# Designing a minibinder against a DUF4154 domain protein

The target is a DUF4154 domain-containing protein from the bacterium *Persicobacter*; DUF marks a domain of unknown function. The sequence used here may be only one domain of it.

Target sequence: MKNKILFFLWAMLLSASVTMAQGNQSFAFQKLYIYTFTKYVEWPAAVSEGDFVIGVLGQTGLLIHLQKMADEKTVDGREIKIVQLDKPEQAKDCHILFLAQNLSEQLPEVEQALNEAPVLVVTEQDGLAKEGSGINFIMVDGKLKFEMNLTSIEKSQLKVKDALKRFAVEVYS

The site combines target helices with a neighboring strand and loops. Its middle is rich in nonpolar and aromatic side chains, including the target's F29, L32, Y33, Y35, Y40 and F167. Around them sit many positive charges: K31, K39, K68, K73, K143, K145 and R166. A binder therefore meets a greasy surface with a basic rim.

The starting binder is a 63-residue minibinder with three helices. Helices 1 and 2 supply most of the contacts, the loop after helix 2 runs alongside the target's K143 and L144, and helix 3 adds I44 and L47 against the target's F29.

Starting sequence: MDQEELEEAIDRIFDELFDPKDEKVREAAMALLSRYPSPKRESIRKLLRELRKLAKKYKERKR

Predicted structure:
Amino acid sequence: MKNKILFFLWAMLLSASVTMAQGNQSFAFQKLYIYTFTKYVEWPAAVSEGDFVIGVLGQTGLLIHLQKMADEKTVDGREIKIVQLDKPEQAKDCHILFLAQNLSEQLPEVEQALNEAPVLVVTEQDGLAKEGSGINFIMVDGKLKFEMNLTSIEKSQLKVKDALKRFAVEVYS
Amino acid sequence: MDQEELEEAIDRIFDELFDPKDEKVREAAMALLSRYPSPKRESIRKLLRELRKLAKKYKERKR
Repeated sequence: MKNKILFFLWAMLLSASVTMAQGNQSFAFQKLYIYTFTKYVEWPAAVSEGDFVIGVLGQTGLLIHLQKMADEKTVDGREIKIVQLDKPEQAKDCHILFLAQNLSEQLPEVEQALNEAPVLVVTEQDGLAKEGSGINFIMVDGKLKFEMNLTSIEKSQLKVKDALKRFAVEVYS
Repeated sequence: MDQEELEEAIDRIFDELFDPKDEKVREAAMALLSRYPSPKRESIRKLLRELRKLAKKYKERKR
């Protein structure tokens, strides 16, 4: 019966899609990595007063995890502020910008708006570290890893401790 | 422990390992994070177990 075969194939595709999405969505680990970046990346003195600002541009389940982190932790004694952004121009007010996967194509616009401002750009779409993102999350064998564009980070007036470079699966420089 | 409880336990112990100024302890914690960051429950339990071992070892060194 044609309808039973089509339903079975449809159910198999749905199951595979859900498994792939769950396997690619590691928000708790993305939050842990972002917290470690605050310890291994140094911002210039000009932006070292006031709150430590993490901006989110796009749609992501990471936002809730970041808010929980901000409620419980500090960065060198600074309160953490999580800001949902509406447009790339707001990114220059941040210390970290997370560009969610659904807006990955806006990376050039984000980079242009920042104009080398001291903001760590974090992305999660294959290939974006080569395109200038400072940190790019990727999945390798079901495990969350990251790439680094050291040239982009240093152009943004940021410094990276050697220990962090060793944990990146790729460092573009 | 359910998933959320495991994640919260990892958060607390990871923060404890990053609070001290011992760079070797921080690098060891990063190595564990890098090795086990799968969203599967078994991987999360293994990470928590390894972080607890590290924390115990760190406390013993401070004695």

In each round, one or more mutations were made to the best design so far. No binding was measured: the structures are computed, and so is every verdict, which rests on how a structure prediction model judged the interface.

## Round 1: M30->Y

Due to M30->Y, the interaction is predicted to be undermined. Binder residue 30 is on helix 2, where the methionine packed against the target's Y33, T36 and F167. The tyrosine kept T36 and F167, added a hydrogen bond to T36 and reached Y40, but lost Y33. Elsewhere, the binder's F18 lost T36 and Y40, and its D15 lost K73, while S38 gained a hydrogen bond to the backbone of G142. A likely reason is that the bulky, rigid ring fits this spot less well than a flexible methionine. M30 stayed.

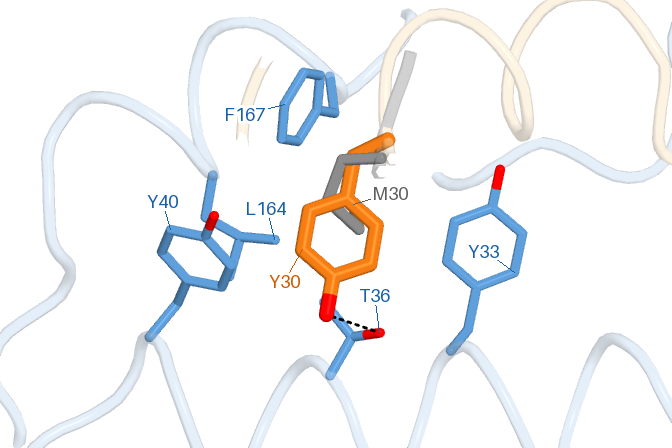
Close-up of M30->Y, with the old side chain in gray, the new one in orange and the target's Y33, T36, Y40, L164 and F167 in blue. Only one of the repeated predictions is pictured each time, with dashes for its possible hydrogen bonds; a bond that most other predictions lack is treated as absent in the text.

## Round 2: E7->A/E27->A

E7->A/E27->A: a worse binder, by prediction. On helix 1, the binder's E7 had packed against the target's A28. On helix 2, E27 had packed against A163 and formed a salt bridge with R166. The model did not place either alanine confidently enough for its new contacts to be read. Alanine carries no charge, so losing the E27 salt bridge probably hurt, but the two mutations came together and their shares cannot be separated. Both glutamates were kept.

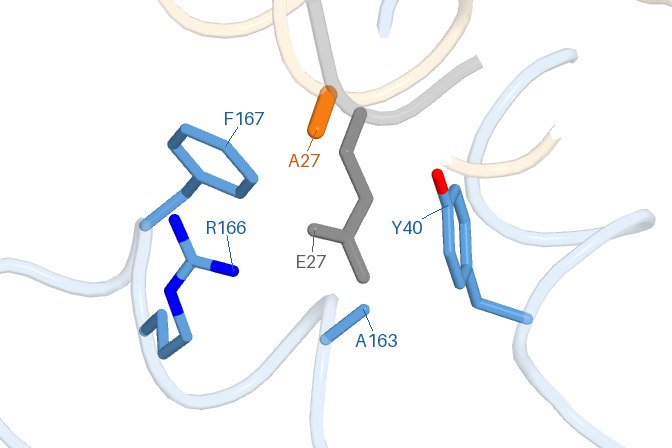
Close-up of E27->A with the target's Y40, A163, R166 and F167.

## Round 3: D11->N

In terms of binding the target, D11->N presumably makes the binder inferior to the best design so far. D11, on helix 1, formed a salt bridge with the target's K31, although it also sat near the like-charged E72. Asparagine is almost the same size but neutral. It still made a hydrogen bond to K31, while the binder's D15 now came close to E72. The simplest inference is that a hydrogen bond did not make up for the lost charge attraction to K31. The aspartate remained.

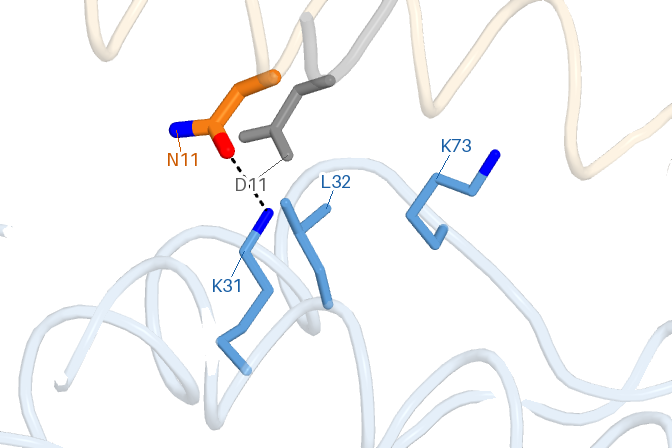
Close-up of D11->N with the target's K31, L32 and K73.

## Round 4: E8->K/P37->R

What the E8->K/P37->R variant does to binding, relative to the best design so far, is predicted to be a large reduction. The binder's E8, on helix 1, had paired with the target's K68. P37, in the loop after helix 2, had packed against F29, K143 and L144 and shared a backbone-to-backbone hydrogen bond with L144. Neither new side chain was placed with confidence. Both are positive and face a basic part of the target, so repulsion is a plausible cause, though the pair does not show which mutation mattered more. Neither was carried forward.

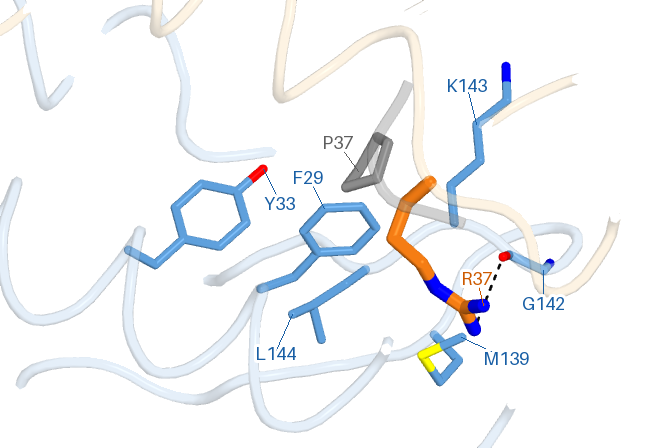
Close-up of P37->R with the target's F29, Y33, M139, G142, K143 and L144.

## Round 5: L33->M

Scored L33->M. Predicted verdict: neutral. Binder residue 33, on helix 2, packed against the target's F29, L32 and Y33 as leucine, and did exactly the same as methionine. Both side chains are nonpolar and similar in size, which probably explains why the swap made so little difference. With nothing gained, the design kept its leucine.

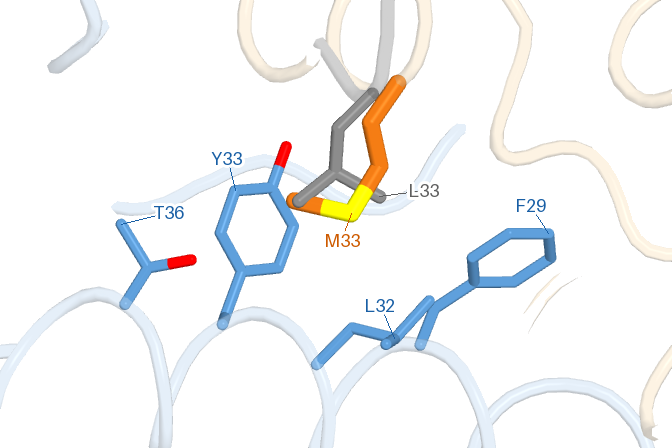
Close-up of L33->M with the target's F29, L32, Y33 and T36.

## Round 6: Q3->K/S34->V

Due to Q3->K/S34->V, the interaction is predicted to be reinforced. Residue 3, near the start of the binder's helix 1, had no steady contact with the target before or after the change. Residue 34, on helix 2, changed its role: the serine's backbone had hydrogen-bonded to the target's K145, whereas the valine packed against Y33 and F167. A nonpolar side chain plausibly suits those two aromatic neighbors. The contacts point toward position 34, but the mutations were not tested apart, so the credit stays shared. Both were carried forward.

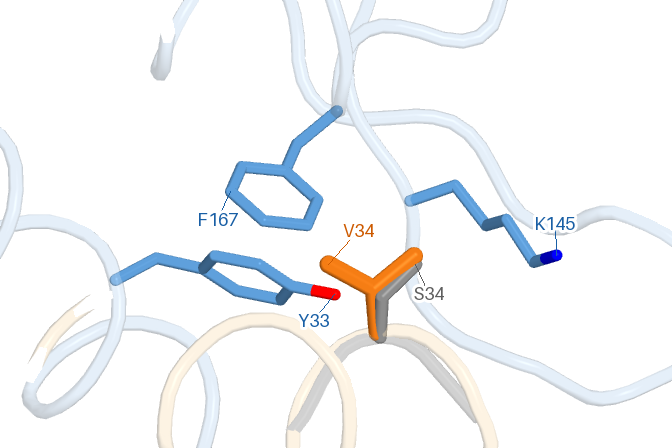
Close-up of S34->V with the target's Y33, K145 and F167.

## Round 7: P37->A

P37->A: a much better binder, by prediction. In the best design so far, the binder's P37 packed against the target's K143 and L144. Alanine packed against F29 instead and kept the backbone-to-backbone hydrogen bond with L144. Nearby binder residues also picked up contacts: I10 with F29, S38 with K143, and P39 with M139. One inference is that a smaller side chain lets the loop and its surroundings settle more closely onto the target. A37 joined the design.

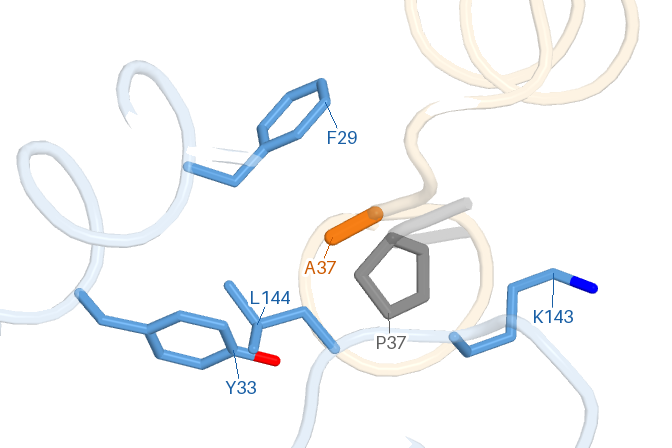
Close-up of P37->A with the target's F29, Y33, K143 and L144.

## Round 8: V34->Q

In terms of binding the target, V34->Q presumably makes the binder inferior to the best design so far. The binder's V34 packed against the target's Y33 and F167. Glutamine kept F167, lost Y33, touched K145 and made a hydrogen bond to the backbone of F167. The binder's E23 and E27 gained contacts with Y40 and F167, while F14 lost T36 and P39 lost M139. Despite the added hydrogen bonds, a polar side chain seems a poorer match for this aromatic patch. Valine stayed at 34.

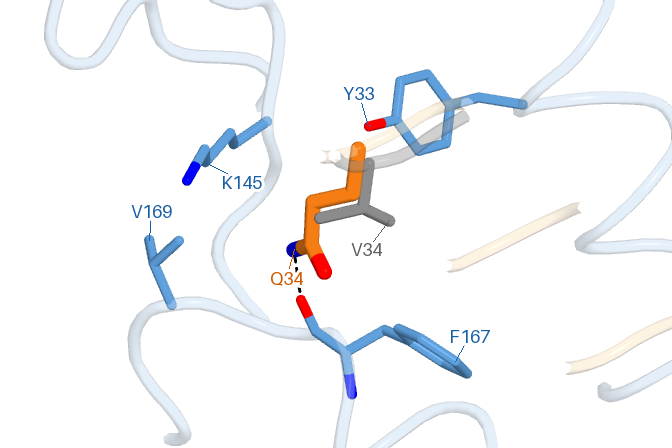
Close-up of V34->Q with the target's Y33, K145, F167 and V169.

## Round 9: A37->Y

What the A37->Y variant does to binding, relative to the best design so far, is predicted to be a large reduction. On paper, the tyrosine did more than the alanine. It packed against the target's S26, F29 and L144, hydrogen-bonded to the backbone of Q25 and kept the backbone link to L144. The binder's F14 lost its contact with T36. The longer contact list did not translate into a better prediction, and the likeliest reason is size: a large ring may be too much for this tight stretch of loop. Alanine was retained.

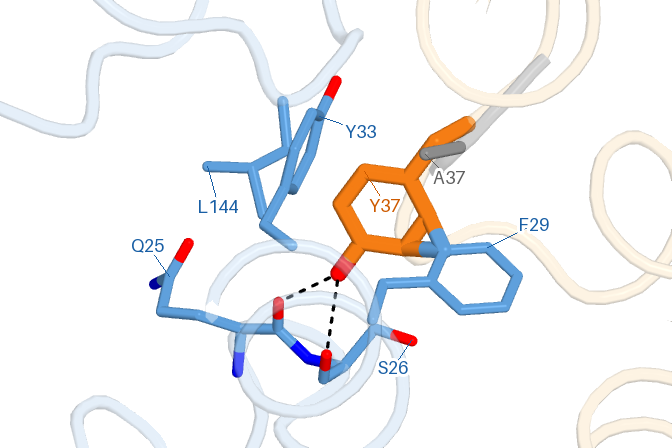
Close-up of A37->Y with the target's Q25, S26, F29, Y33 and L144.

## Round 10: F18->Y/L33->A

Scored F18->Y/L33->A. Predicted verdict: loss. The binder's F18, on helix 1, had packed against the target's Y35, T36, K39 and Y40; as tyrosine it held only K39. L33, on helix 2, had packed against F29, L32 and Y33; as alanine it kept just a backbone hydrogen bond to Y33. Alanine is much smaller than leucine and probably leaves nonpolar surface uncovered, but the added hydroxyl at 18 may also have contributed. The pair cannot settle that, and both original residues stayed.

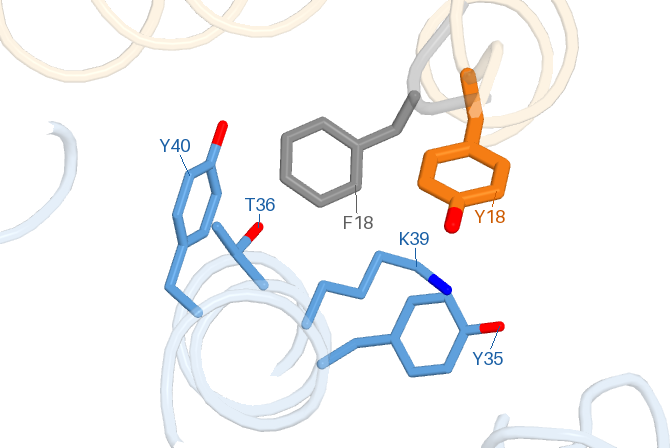
Close-up of F18->Y with the target's Y35, T36, K39 and Y40.

## Round 11: M30->L/I44->M

Due to M30->L/I44->M, the interaction is predicted to be essentially undisturbed. On the binder's helix 2, leucine at 30 kept the target's Y33, T36 and F167 but lost F146. On helix 3, methionine at 44 still packed against F29, as isoleucine had. The binder's D19 gained a salt bridge with K73, and F14 lost T36. Both swaps exchange one nonpolar side chain for another, which probably accounts for the small effect. The design kept M30 and I44.

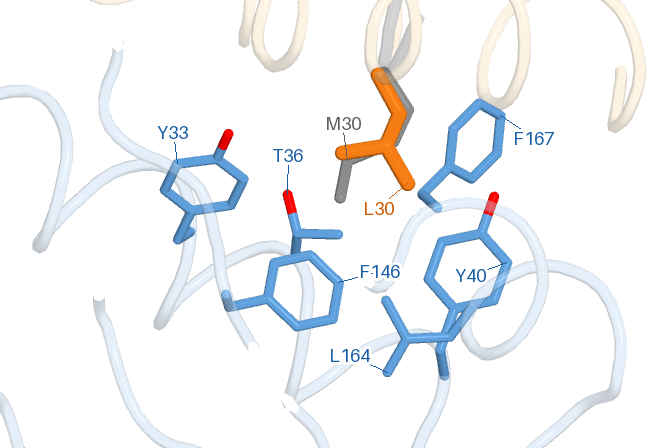
Close-up of M30->L with the target's Y33, T36, Y40, F146, L164 and F167.

## Round 12: F14->L

F14->L: a worse binder, by prediction. The binder's F14, on helix 1, packed against the target's L32 and T36, and leucine held only L32. Around it, I10 lost F29, and F18 lost K39 and Y40. New contacts appeared from D11 to L32 and from V34 to K145, the latter including a backbone hydrogen bond. Leucine is nonpolar too, but smaller and without a ring, so it probably fills this spot less completely. Phenylalanine stayed at 14.

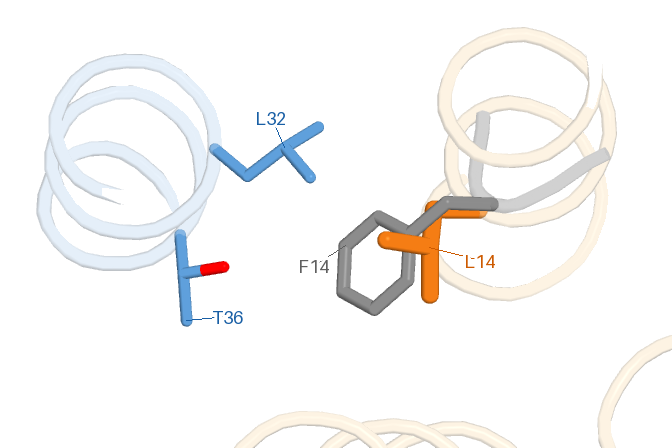
Close-up of F14->L with the target's L32 and T36.

## Round 13: R26->M

In terms of binding the target, R26->M presumably makes the binder on par with the best design so far. The binder's R26, on helix 2, only grazed the target's Y40, while methionine packed against it properly. M30 also reached Y40, and V34 reached K145, but P39 lost M139. The contacts alone do not explain why these gains counted for so little. The arginine was left in place.

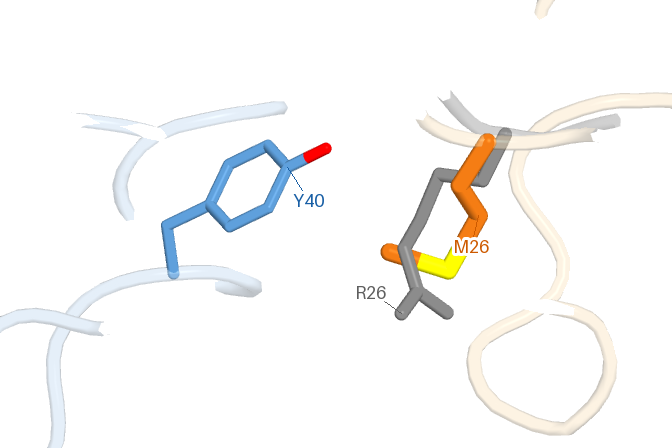
Close-up of R26->M with the target's Y40.

## Round 14: A37->I

What the A37->I variant does to binding, relative to the best design so far, is predicted to be a reduction. Isoleucine in the binder's loop packed against the target's F29, Y33 and L144 and kept the backbone hydrogen bond with L144. E7 gained a contact with F29, while L47, on helix 3, lost its own. Isoleucine is nonpolar like alanine, so greasiness is unlikely to be the problem, and its extra bulk is the likelier one. A37 held its place.

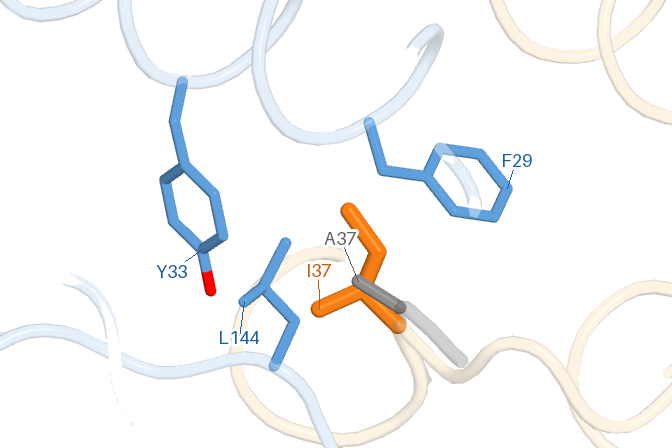
Close-up of A37->I with the target's F29, Y33 and L144.

## Round 15: E27->Q/A37->Y

Scored E27->Q/A37->Y. Predicted verdict: a large loss. Glutamine at 27 is neutral, and the binder's salt bridge with the target's R166 disappeared, leaving only light touches on Y40, A163, R166 and F167. Tyrosine at 37 packed against S26, F29 and L144 and kept the backbone link to L144. Since A37->Y alone had already been predicted to be far worse, its bulk could account for much of this result. What E27->Q adds is not resolved. Neither mutation was kept.

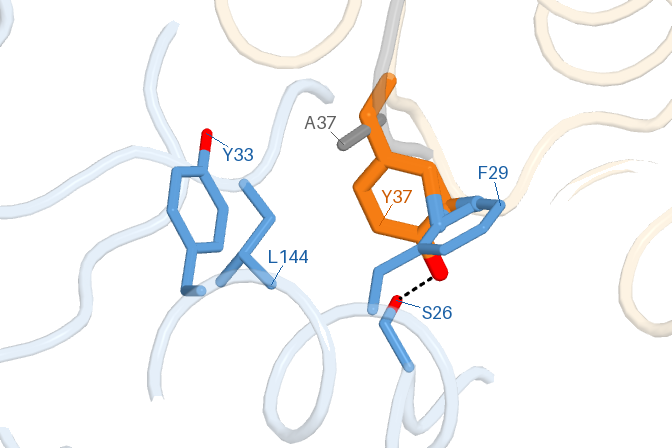
Close-up of A37->Y with the target's S26, F29, Y33 and L144.

## Round 16: D15->M

Due to D15->M, the interaction is predicted to be reinforced. The binder's D15, on helix 1, had packed only against the target's K73. Methionine kept that contact and added L32 and Y35, while D19, further along the same helix, gained a salt bridge with K73. A longer, nonpolar side chain plausibly makes better use of L32 and Y35 than a short acid does. M15 was carried forward.

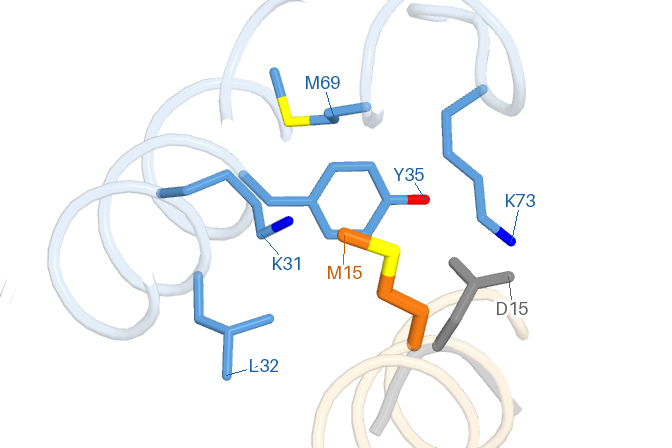
Close-up of D15->M with the target's K31, L32, Y35, M69 and K73.

## Round 17: F18->M/R26->M

F18->M/R26->M: no real change in binding, by prediction. Methionine at 18 kept the target's Y35, T36 and K39 but lost Y40, while methionine at 26 packed against K39 and Y40, which the arginine had only brushed. The binder's L33 gained F29, but I10 lost F29, F14 lost T36 and S38 lost K143. Methionine is nonpolar and fairly large, so it may stand in for much of what F18 does, though a small cost there could be hidden by a benefit at 26. The design kept F18 and R26.

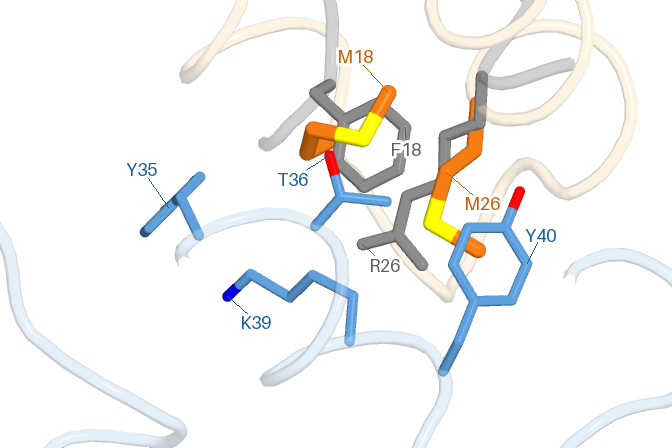
Close-up of F18->M/R26->M with the target's Y35, T36, K39 and Y40.

## Round 18: M30->L

In terms of binding the target, M30->L presumably makes the binder on par with the best design so far. The binder's methionine packed against the target's Y33, T36, F146 and F167. Leucine kept Y33 and F167, gained Y40, and lost T36 and F146. Both side chains are nonpolar and flexible enough to fit, which is probably why little changed. M30 stayed.

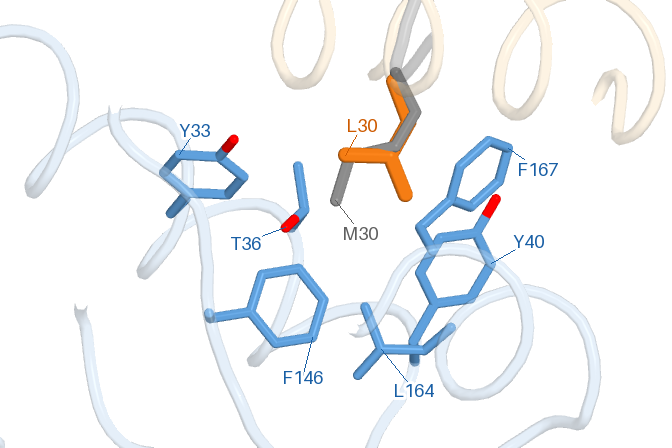
Close-up of M30->L with the target's Y33, T36, Y40, F146, L164 and F167.

## The final design

The best design overall is the one from round 16. It carries Q3->K, S34->V, P37->A and D15->M, and is predicted to bind far better than the starting design.

Final sequence: MDKEELEEAIDRIFMELFDPKDEKVREAAMALLVRYASPKRESIRKLLRELRKLAKKYKERKR

In its confidently modelled interface, the binder's D11 pairs with the target's K31, D19 with K73 and E27 with R166. F14, M15, F18, M30, L33 and V34 cover the greasy middle, while A37 keeps its backbone hydrogen bond with L144. K3, which had shown no steady contact when it was introduced, now hydrogen-bonds to Q25.

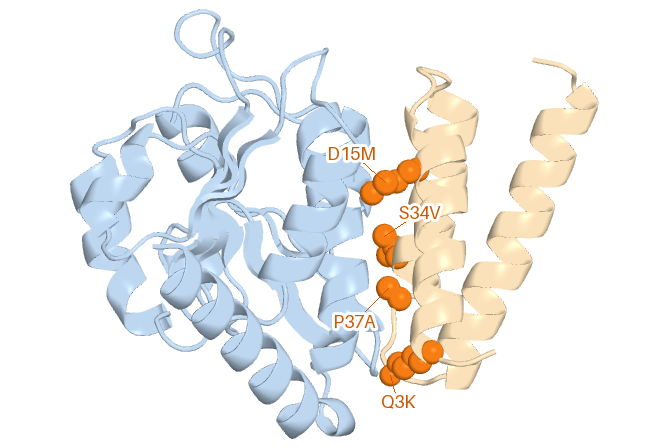
The whole final complex, with the target in pale blue, the binder in pale orange and the side chains that differ from the start as orange spheres.

## What this target wants from a binder

The predictions favor a nonpolar core flanked by well-placed acids. On helix 1, position 14 favors phenylalanine over leucine, and position 15 favors methionine over aspartate, reaching the target's L32 and Y35. Position 18 seems to accept phenylalanine or methionine, although methionine was tested only alongside R26->M. On helix 2, position 30 takes methionine or leucine but not tyrosine, and position 33 takes leucine or methionine. Alanine at 33 looked poor, but only together with F18->Y. Position 34 favors valine over glutamine next to Y33 and F167; its advantage over serine is likely but was never separated from Q3->K.

Position 37, in the loop, is the most sensitive to size. Alanine was predicted to be far better than proline, isoleucine worse than alanine, and tyrosine far worse, even though the larger side chains touched more of the target. Arginine there also belonged to a far worse design, alongside E8->K.

The basic rim favors negative charge where a salt bridge can form. D11 against K31 is the clearest case, since removing its charge alone was predicted to hurt. E27 against R166 and E8 against K68 probably matter too, but they were changed only in combination with other mutations. D15 shows the limit of the rule: beside K73, a nonpolar side chain that reached greasy neighbors was preferred to an acid.

What to avoid, then, is bulk at 37, polar side chains at 34, a rigid ring at 30 and the loss of the acid at 11. It is also unwise to judge a mutation by its number of contacts, because several variants gained contacts and were still predicted to bind less well.